Designing a Minibinder Against a PqqD Family Protein: An Annotated Walk-Through

The target is a PqqD family protein from Intrasporangiaceae, and the binder is an 85-residue minibinder.

Target sequence: MTDTVWRLEPDLAVVESPGRVVVLDLTTPRTARPFVMEGSAHAIWQALDGRPTTDQLVARVAAAFGLPAADVEPDVLGFLAELESRGLVSRVPPDRSMTG

Starting binder, the first parent sequence: PRLLEEMPREARRRWFQAALRRFRRMLARRDAERRRRRRGRRRPPRRPWRPRIEEAELELVDPNSLILRDEDGQRYPVRVPPPPQ

In silico complex, binder last:
Amino acid sequence: MTDTVWRLEPDLAVVESPGRVVVLDLTTPRTARPFVMEGSAHAIWQALDGRPTTDQLVARVAAAFGLPAADVEPDVLGFLAELESRGLVSRVPPDRSMTG
Amino acid sequence: PRLLEEMPREARRRWFQAALRRFRRMLARRDAERRRRRRGRRRPPRRPWRPRIEEAELELVDPNSLILRDEDGQRYPVRVPPPPQ
């Protein structure tokens, strides 16, 4: 069980349509650039709704395309890193108990 | 709270959403045209699964208009009503 949870950044302008989403980061207005996601990228974006764990996200995407989880996982993880590097998603740190 | 360091107004969000809705419609029109022409060979079919993110460009021109560019450099001038004052 993976503890990493992903969330969409809250300060985005988001426009959904069938097969496509367009997003814009509103925190950098001087350098704002829209991003367009279609196909599998759009599906990954939609699967991020509801703060999934990494495993839940991979499973949702694999099911949506009828592919084995192992076949999509490297691309899903790479795309998450790309979304994170562009400020569109964030990791929620795993819960850590200290038993001092 | 940390999200307020630039203090964007809700009207700004709505204005950008309106601009993005117009861009989306222009992209849908472009894609329908490409399907009709299919022999245009703008680029090879993508692998069906590999995810990609397209980075567009946005240039504010004046309070009523902006220019969007897709990843191929195609320009889409867009007119949007000014945000509420």
């Amino acid at each position: 069980m993976t503890d990493t949870v992903w969330r969409l950044e809250p300060d985005l302008a988001v426009v959904e349509s069938p097969g496509r989403v367009v997003v814009l980061d509103l925190t950098t207005p001087r350098t704002a650039r829209p991003f367009v996601m279609e196909g599998s990228a759009h599906a990954i974006w939609q699967a991020l709704d509801g703060r999934p764990t990494t495993d839940q996200l991979v499973a949702r995407v694999a099911a949506a395309f009828g592919l084995p989880a192992a076949d999509v996982e490297p691309d899903v993880l790479g795309f998450l890193a790309e979304l994170e590097s562009r400020g569109l998603v964030s990791r929620v740190p795993p819960d850590r108990s200290m038993t001092g | 709270p940390r999200l307020l360091e630039e203090m964007p107004r809700e009207a700004r969000r709505r204005w950008f959403q309106a601009a993005l809705r117009r861009f989306r419609r222009m992209l849908a029109r472009r894609d329908a045209e490409r399907r009709r022409r299919r022999r245009g060979r703008r680029r090879p079919p993508r692998r069906p699964w590999r995810p990609r993110i397209e980075e567009a460009e946005l240039e504010l021109v004046d309070p009523n208009s902006l220019i969007l560019r897709d990843e191929d450099g195609q320009r889409y001038p867009v007119r949007v009503p000014p945000p509420p004052q």

Every structure and every outcome below is computed from predicted complexes and judged at the binding interface; nothing here has been measured.

Round 1. Three mutations enter the parent sequence together: L27D and A28Y on the binder's helix 1, and W49F in a loop. The set is expected to reduce affinity by a large margin, and none of it is kept. In the parent, L27 packs against target V36, and A28 only grazes target R20. W49 rests on target S40, V61, F65, L67, V72, D75 and V76, while its backbone hydrogen-bonds to S40. The variant has no trustworthy modelled placement, so its new contacts cannot be read. One plausible factor is the charge that D27 brings next to nonpolar V36, but the three changes cannot be separated.

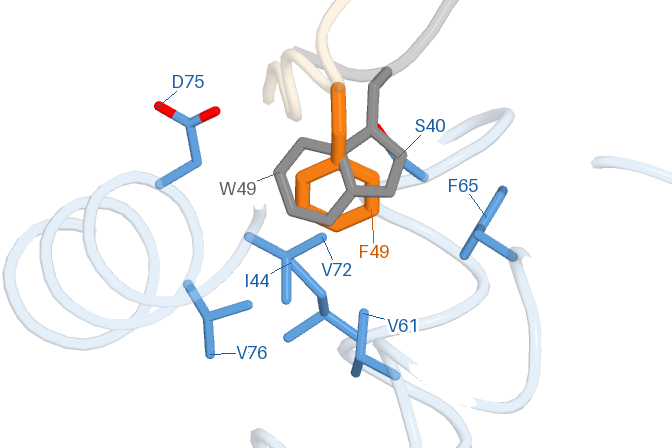
Binder mutation W49F, with the old side chain in gray, the new one in orange and target residues S40, I44, V61, F65, V72, D75 and V76 in blue. The close-ups each come from a single predicted structure, whose polar contacts are dashed; some don't hold up in repeat predictions, and the text doesn't count them.

Round 2. The next set is E6T and A56D, both in loops, with L27D on helix 1. It comes out far behind in the prediction, so the parent sequence stands. E6 has no lasting contact with the target. L27 packs on target V36, and A56 packs on target P34 while sharing a backbone-to-backbone hydrogen bond with it. Again the variant's pose is too uncertain to interpret. D27 and D56 both put a negative charge beside nonpolar target residues, which may be part of the problem, though no single mutation can be blamed.

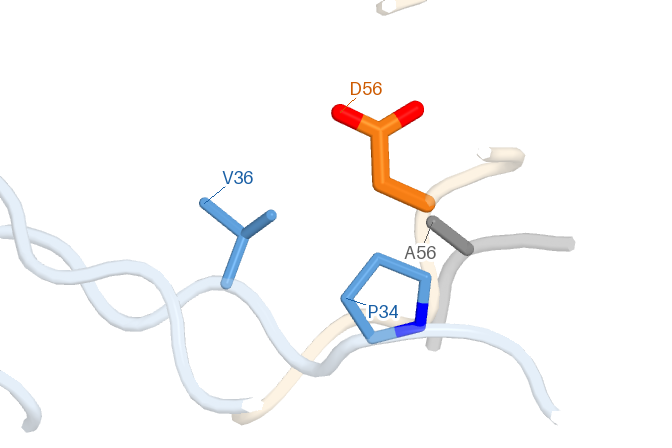
Binder mutation A56D, shown with target residues P34 and V36.

Round 3. Here E6V in a loop is paired with A28L on helix 1. The prediction shows no real change in affinity, and the parent sequence is retained. V6 finds no stable partner on the target, just as E6 did not. L28 still only brushes target R20, as A28 did. The extra nonpolar bulk at both positions seems to go unused, probably because neither side chain has much of the target within reach.

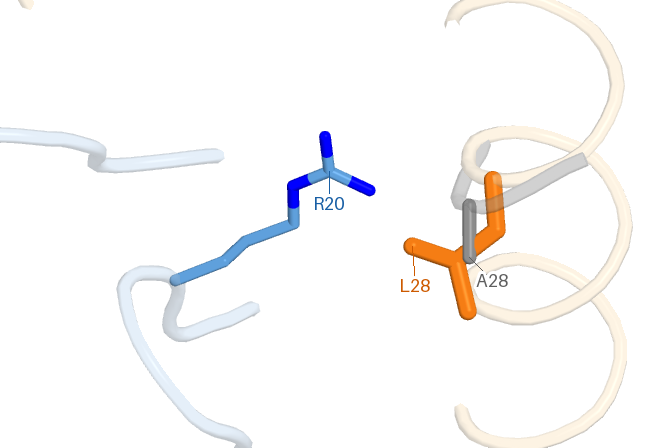
Binder mutation A28L, shown with target residue R20.

Round 4. Two loop mutations come together, I53Q and E55W. They are computed to be strongly unfavorable and are dropped. In the parent, I53 packs on target F35, M37, F79, E82 and R86. Its neighbor E55 packs on target R33 and F35 and forms salt bridges with R33 and R86. The model gives no dependable position for the variant. A likely contributor is that W55 carries no charge to pair with the two target arginines, but Q53, a polar side chain among largely nonpolar neighbors, could matter as much.

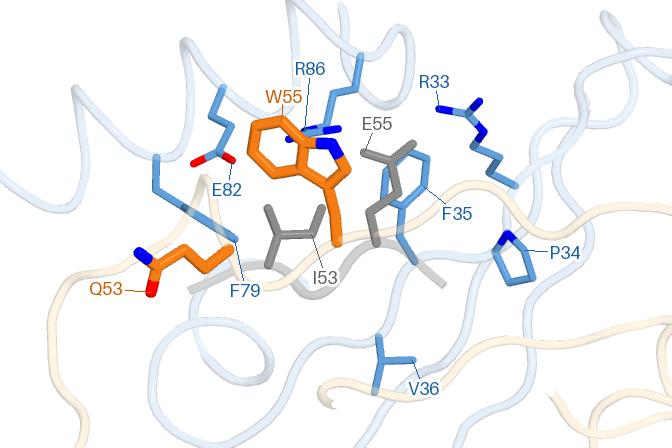
Binder mutations I53Q and E55W, laid onto the parent's pose, with target residues R33, P34, F35, V36, F79, E82 and R86.

Round 5. This set is P51K and E55A in the loop, plus E57I on strand 1. A large loss of affinity is expected, and the parent sequence is unchanged. P51 packs on target S40, A41, I44, D75 and F79, E55 holds its salt bridges to target R33 and R86, and E57 merely skims target P34. No reliable pose exists for the variant. Alanine at 55 cannot form the salt bridges, which may explain some of the drop; the shares of K51 and I57 remain unknown.

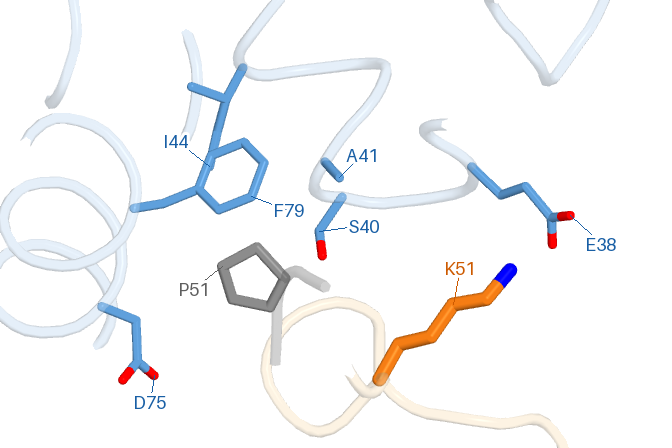
Binder mutation P51K, laid onto the parent's pose, with target residues E38, S40, A41, I44, D75 and F79.

Round 6. The mutations are L27P on helix 1, I53L in the loop and L58Y on strand 1. Together they come out far behind in the prediction, and the parent is kept. This time the contacts can be read. P27 loses target V36. L53 keeps F35, M37, F79 and E82 but exchanges R86 for L83 and L88. Y58 keeps P34, gives up L24, and gains R33 and a side-chain hydrogen bond to the backbone of P29. Elsewhere, binder F23 picks up target V22 and V36, L20 loses A13, and D31 loses its salt bridge with target R20. That lost charge pair may contribute, but the contacts do not account for so large a drop.

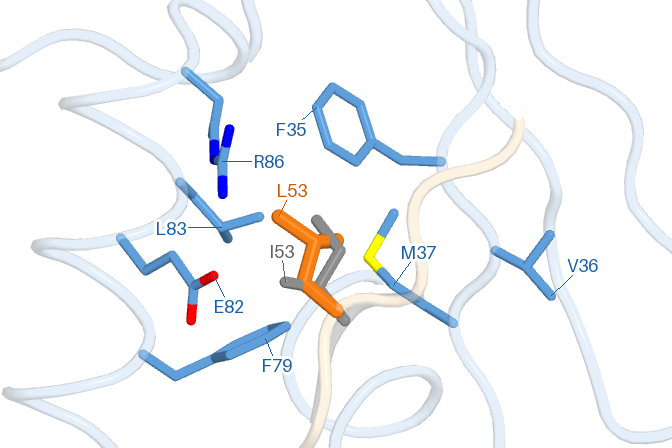
Binder mutation I53L, shown with target residues F35, V36, M37, F79, E82, L83 and R86.

Round 7. F16N on helix 1 is combined with E54A in the loop. The pair is expected to reduce affinity greatly, and neither mutation is carried forward. F16 packs on target L24 and L26. E54 packs on target V36 and shares a backbone-to-backbone hydrogen bond with it. The variant cannot be placed with confidence. Asparagine is smaller and more polar than phenylalanine, so it probably suits the two target leucines poorly, although E54A may also play a part.

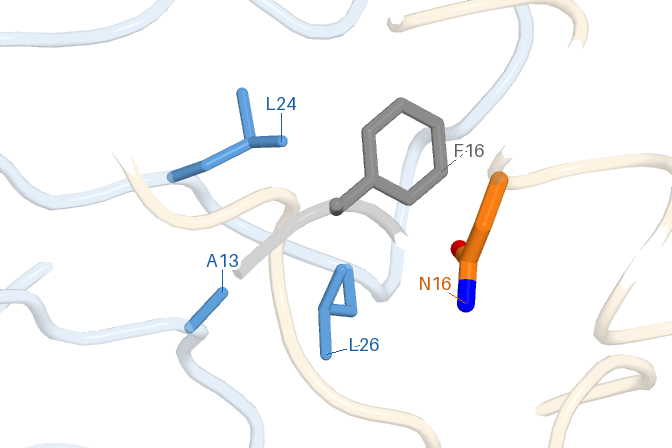
Binder mutation F16N, laid onto the parent's pose, with target residues A13, L24 and L26.

Round 8. Two loop mutations, E6R and E54N, are tried next. Predicted affinity is essentially level with the parent sequence, which stays in place. R6 makes no lasting contact, like E6 before it. N54 stops packing on target V36 but keeps the backbone-to-backbone hydrogen bond with that residue. Because this bond belongs to the backbone, it can outlast a change of side chain, which may be why the swap costs so little.

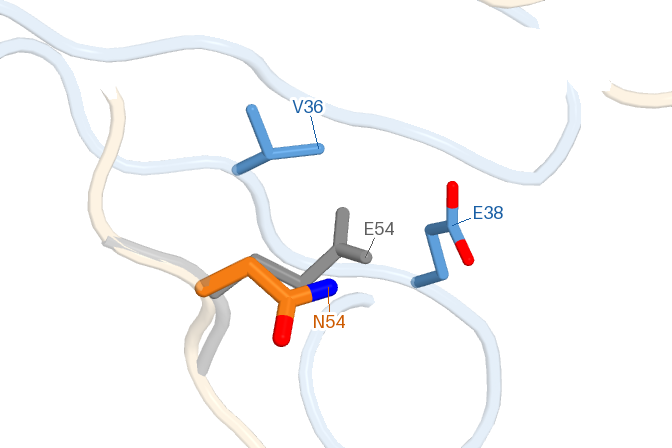
Binder mutation E54N, shown with target residues V36 and E38.

Round 9. R12S on helix 1 joins A56P in the loop. The pair is computed to be unfavorable, plainly though not drastically, and is set aside. R12 touches nothing steadily, and neither does S12. A56 begins with packing and a backbone-to-backbone hydrogen bond, both to target P34; P56 loses both and packs on target V36 instead. Binder L20 also lets go of P34, while F23 gains target V22. The missing backbone hydrogen bond is a reasonable suspect, with R12S not fully excluded.

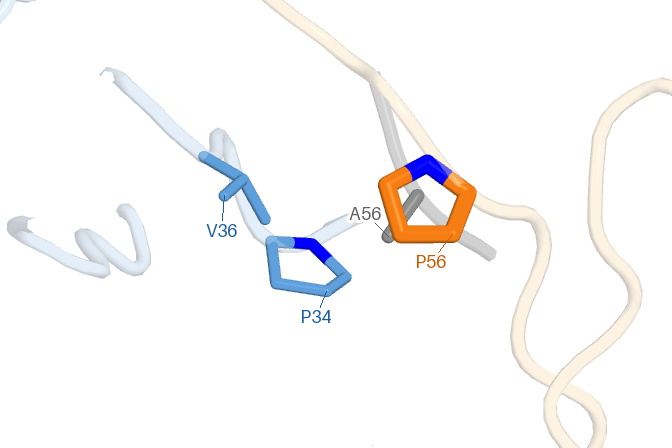
Binder mutation A56P, shown with target residues P34 and V36.

Round 10. Three loop mutations arrive together: R50K, I53K and A56G. They come out clearly behind in the prediction, so the parent sequence remains. K53 forms a salt bridge with target E82 and still packs on F35, F79 and E82, but loses M37 and R86. The backbone of K50 now hydrogen-bonds to target S40. G56 keeps its backbone pairing with P34 but not its packing. Binder R52 gains a salt bridge and a backbone-to-backbone hydrogen bond with target E38, and F23 gains P34. Meanwhile L20 loses P34, and P51 loses S40 and I44. The new polar contacts apparently do not repay the lost packing.

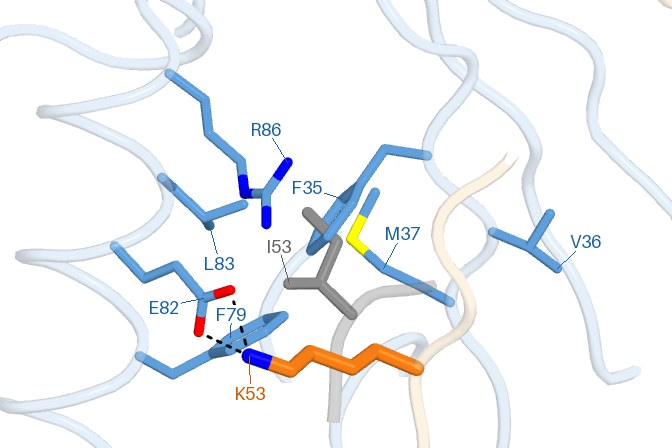
Binder mutation I53K, shown with target residues F35, V36, M37, F79, E82, L83 and R86.

Round 11. The loop now takes R52A, E54D and E55D. A large reduction in affinity is expected, and all three are discarded. R52 grazes target V36, M37, A41 and F79; E54 packs on and backbone-pairs with V36; E55 bridges R33 and R86. The variant's pose is not dependable. D55 keeps the negative charge but is shorter than glutamate, so it may serve the two target arginines less well. This set alone cannot show which mutation does the harm.

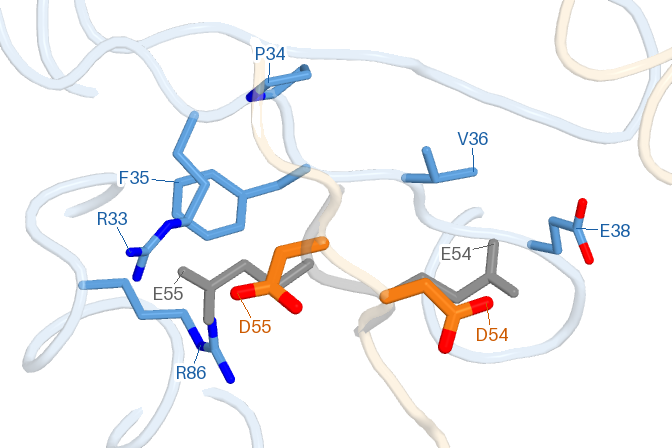
Binder mutations E54D and E55D, shown with target residues R33, P34, F35, V36, E38 and R86.

Round 12. Q17E on helix 1 is combined with R50P and E54D in the loop. This set is expected to enhance affinity, and all three mutations pass into a new parent sequence. E17 packs on target A13 as Q17 did, and P50 skims S40 and D75 as R50 did. D54 drops its packing on V36 but keeps the backbone pairing. Nearby, the backbone of P48 gains a hydrogen bond to target S40 while that of W49 loses one, and L27 moves off V36. The contacts do not clearly explain the gain, and credit cannot be divided among the three.

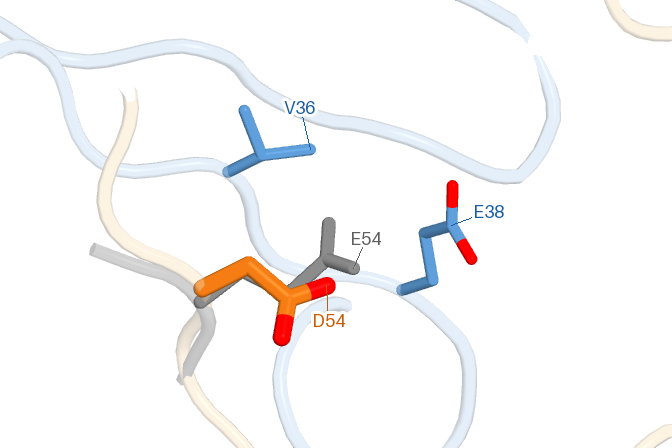
Binder mutation E54D, shown with target residues V36 and E38.

Round 13. On helix 1 of the new parent, L20E is paired with F23Y. The pair comes out far behind in the prediction, and the parent is retained. L20 packs on target A13, V15, V22 and P34. E20 keeps only V15 and V22, though it adds a salt bridge with target R20. Y23 leaves V22 and just brushes R20. Around them, binder F16 trades L26 for A13, E17 loses A13, R21 loses V15, R13 gains A13, and the side chain of R12 hydrogen-bonds to the backbone of T28. A charge at position 20, amid mostly nonpolar target residues, probably costs more than the salt bridge returns.

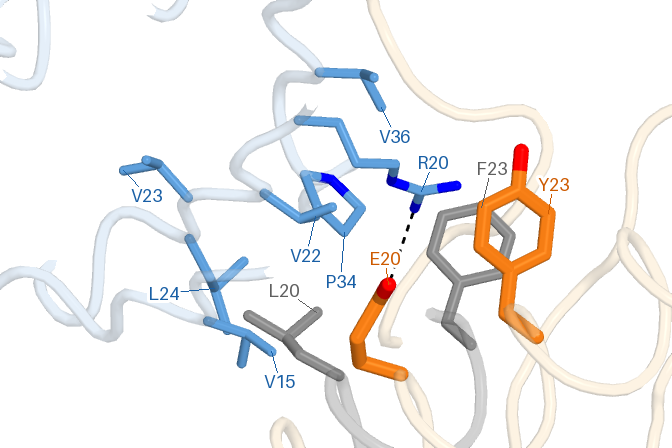
Binder mutations L20E and F23Y, shown with target residues V15, R20, V22, V23, L24, P34 and V36.

Round 14. L27H on helix 1 is tested with P51V and E55Y in the loop. The set is computed to be strongly unfavorable, and nothing is kept. In the current parent, L27 packs on target R20, P51 on S40, A41, I44, D75 and F79, and E55 on R33 and F35, with salt bridges to R33 and R86. No confident placement emerges for the variant. Y55 has no negative charge to offer the target arginines, a probable part of the loss, though the other two mutations may add to it.

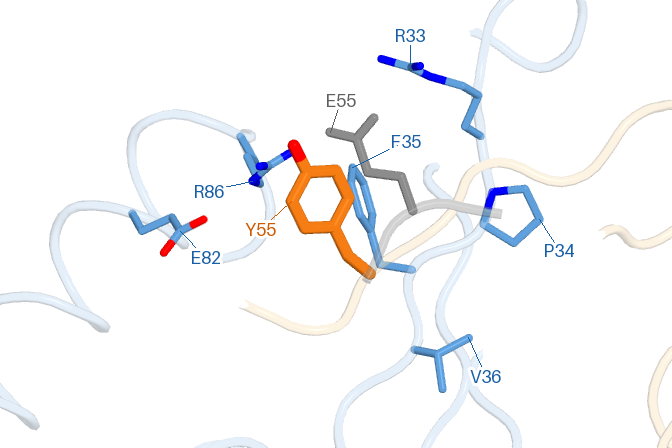
Binder mutation E55Y, laid onto the parent's pose, with target residues R33, P34, F35, V36, E82 and R86.

Round 15. All three mutations swap one nonpolar side chain for another: F23I and L27I on helix 1, and I53V in the loop. Even so, a large loss of affinity is expected, and the parent sequence holds. F23 packs on target V22, L27 on R20, and I53 on F35, M37, F79, E82 and R86. The variant's pose is unreliable. Since nonpolar character is preserved throughout, size and shape may be what matters: V53 is smaller than isoleucine, and I23 lacks the aromatic ring. Which change dominates is unknown.

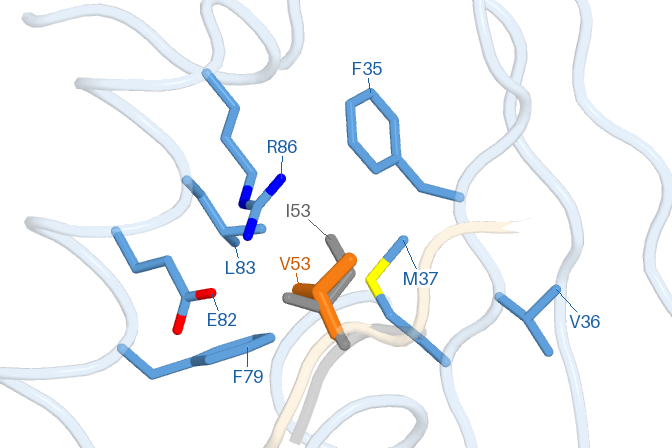
Binder mutation I53V, shown with target residues F35, V36, M37, F79, E82, L83 and R86.

Round 16. L20I and D31R on helix 1 are joined by R46E in the loop. They come out far behind in the prediction and are rejected. L20 packs on target A13, V15, V22 and P34; D31 forms a salt bridge with target R20, and R46 one with target E38. The variant has no pose worth reading. Both charge reversals would set like charges against each other, R31 near R20 and E46 near E38, which likely hurts. Whether L20I also does harm cannot be told.

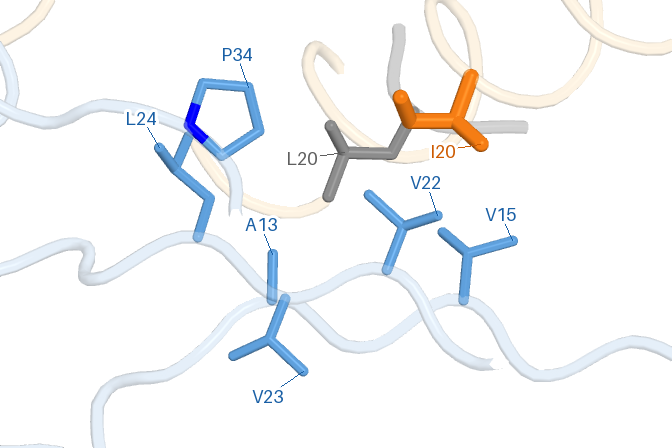
Binder mutation L20I, shown with target residues A13, V15, V22, V23, L24 and P34.

Round 17. Helix 1 receives F16Y and R24S. The pair is computed to be favorable, and both mutations join the parent sequence. Y16 packs on target L24, L26 and P29, exactly as F16 does. R24 had packed on V15 and S17, with its side chain hydrogen-bonding to the backbone of E16. S24 instead hydrogen-bonds to S17, and its backbone hydrogen-bonds to R20. Binder E17 also gains V15, and L27 regains V36. Tyrosine keeps an aromatic ring, which probably preserves the packing at 16, but the gain belongs to the pair as a whole.

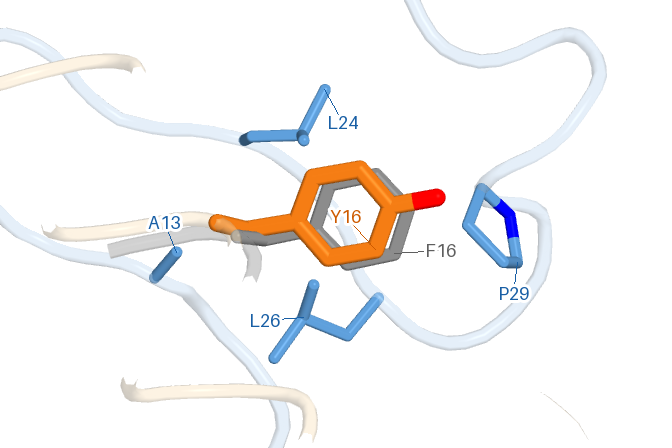
Binder mutation F16Y, shown with target residues A13, L24, L26 and P29.

Round 18. Three loop mutations, E5D, M7L and P48A, are made together. Predicted affinity is practically unchanged, so the parent sequence stays as it is. D5 forms a salt bridge with target R30, which E5 only grazed, and L7, like M7, has no steady contact. A48 keeps both backbone hydrogen-bond contacts with target S40 and adds packing on F65. The side chain of binder R12 also hydrogen-bonds to the backbone of L26. These additions bring no predicted benefit, and the contacts do not say why.

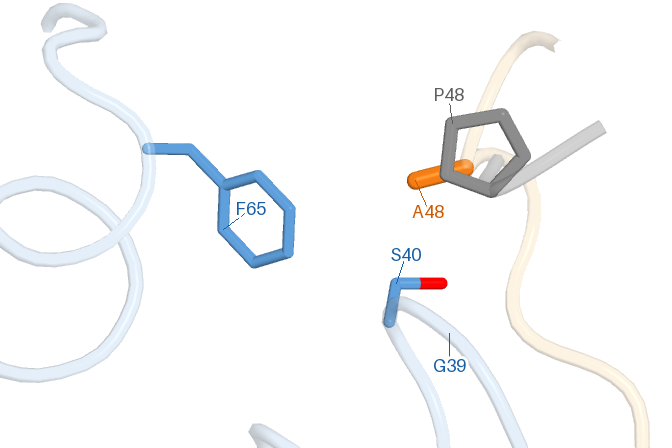
Binder mutation P48A, shown with target residues G39, S40 and F65.

The overall best design is the parent sequence set in round 17. It carries Q17E, R50P, E54D, F16Y and R24S, and is predicted to bind better than the starting binder.

Final binder sequence: PRLLEEMPREARRRWYEAALRRFSRMLARRDAERRRRRRGRRRPPRRPWPPRIDEAELELVDPNSLILRDEDGQRYPVRVPPPPQ

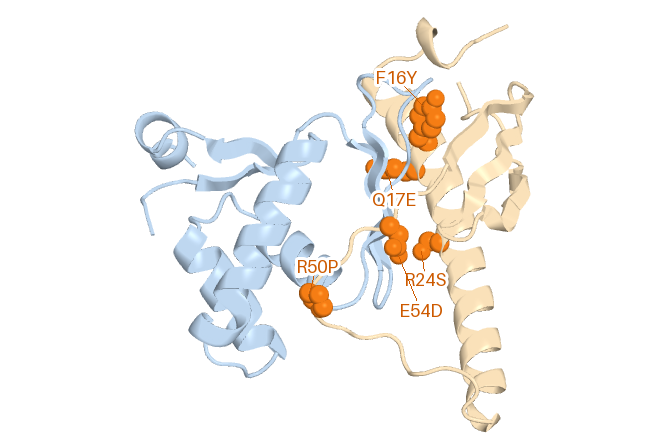
The whole final complex, with the target in pale blue, the binder in pale orange, and the side chains that differ from the start as orange spheres.

What this target wants from a binder

The predictions favor a nonpolar face on helix 1. Position 16 wants an aromatic side chain against target L24 and L26: tyrosine sits in a favorable pair, asparagine in a very poor one. Position 20 is best left as leucine, and 23 as phenylalanine. L27 also looks worth keeping, since every set that replaces it falls far behind, though always alongside other changes.

In the loop, W49, P51 and I53 cover a largely nonpolar stretch of the target, including I44, F65 and F79. No replacement tried at these positions comes out level or ahead, not even conservative ones such as W49F or I53V, but none was tested alone.

Charge should complement the target. E55 faces R33 and R86, and every substitute tried there, even aspartate, belongs to a set that fares much worse. D31 opposite R20 and R46 opposite E38 are sensible to keep, and reversing them is best avoided.

Position 56 favors a small alanine, with its backbone pairing to P34. Position 54 is more forgiving: asparagine and aspartate both appear in sets that hold level or improve, with the backbone bond to V36 intact. Positions 6 and 28 have little contact, and changing them to V6 and L28 makes no predicted difference.

Finally, an added contact is not a guaranteed gain. New salt bridges accompany losses in rounds 10 and 13 and no change in round 18, so the predictions favor protecting the existing packing first.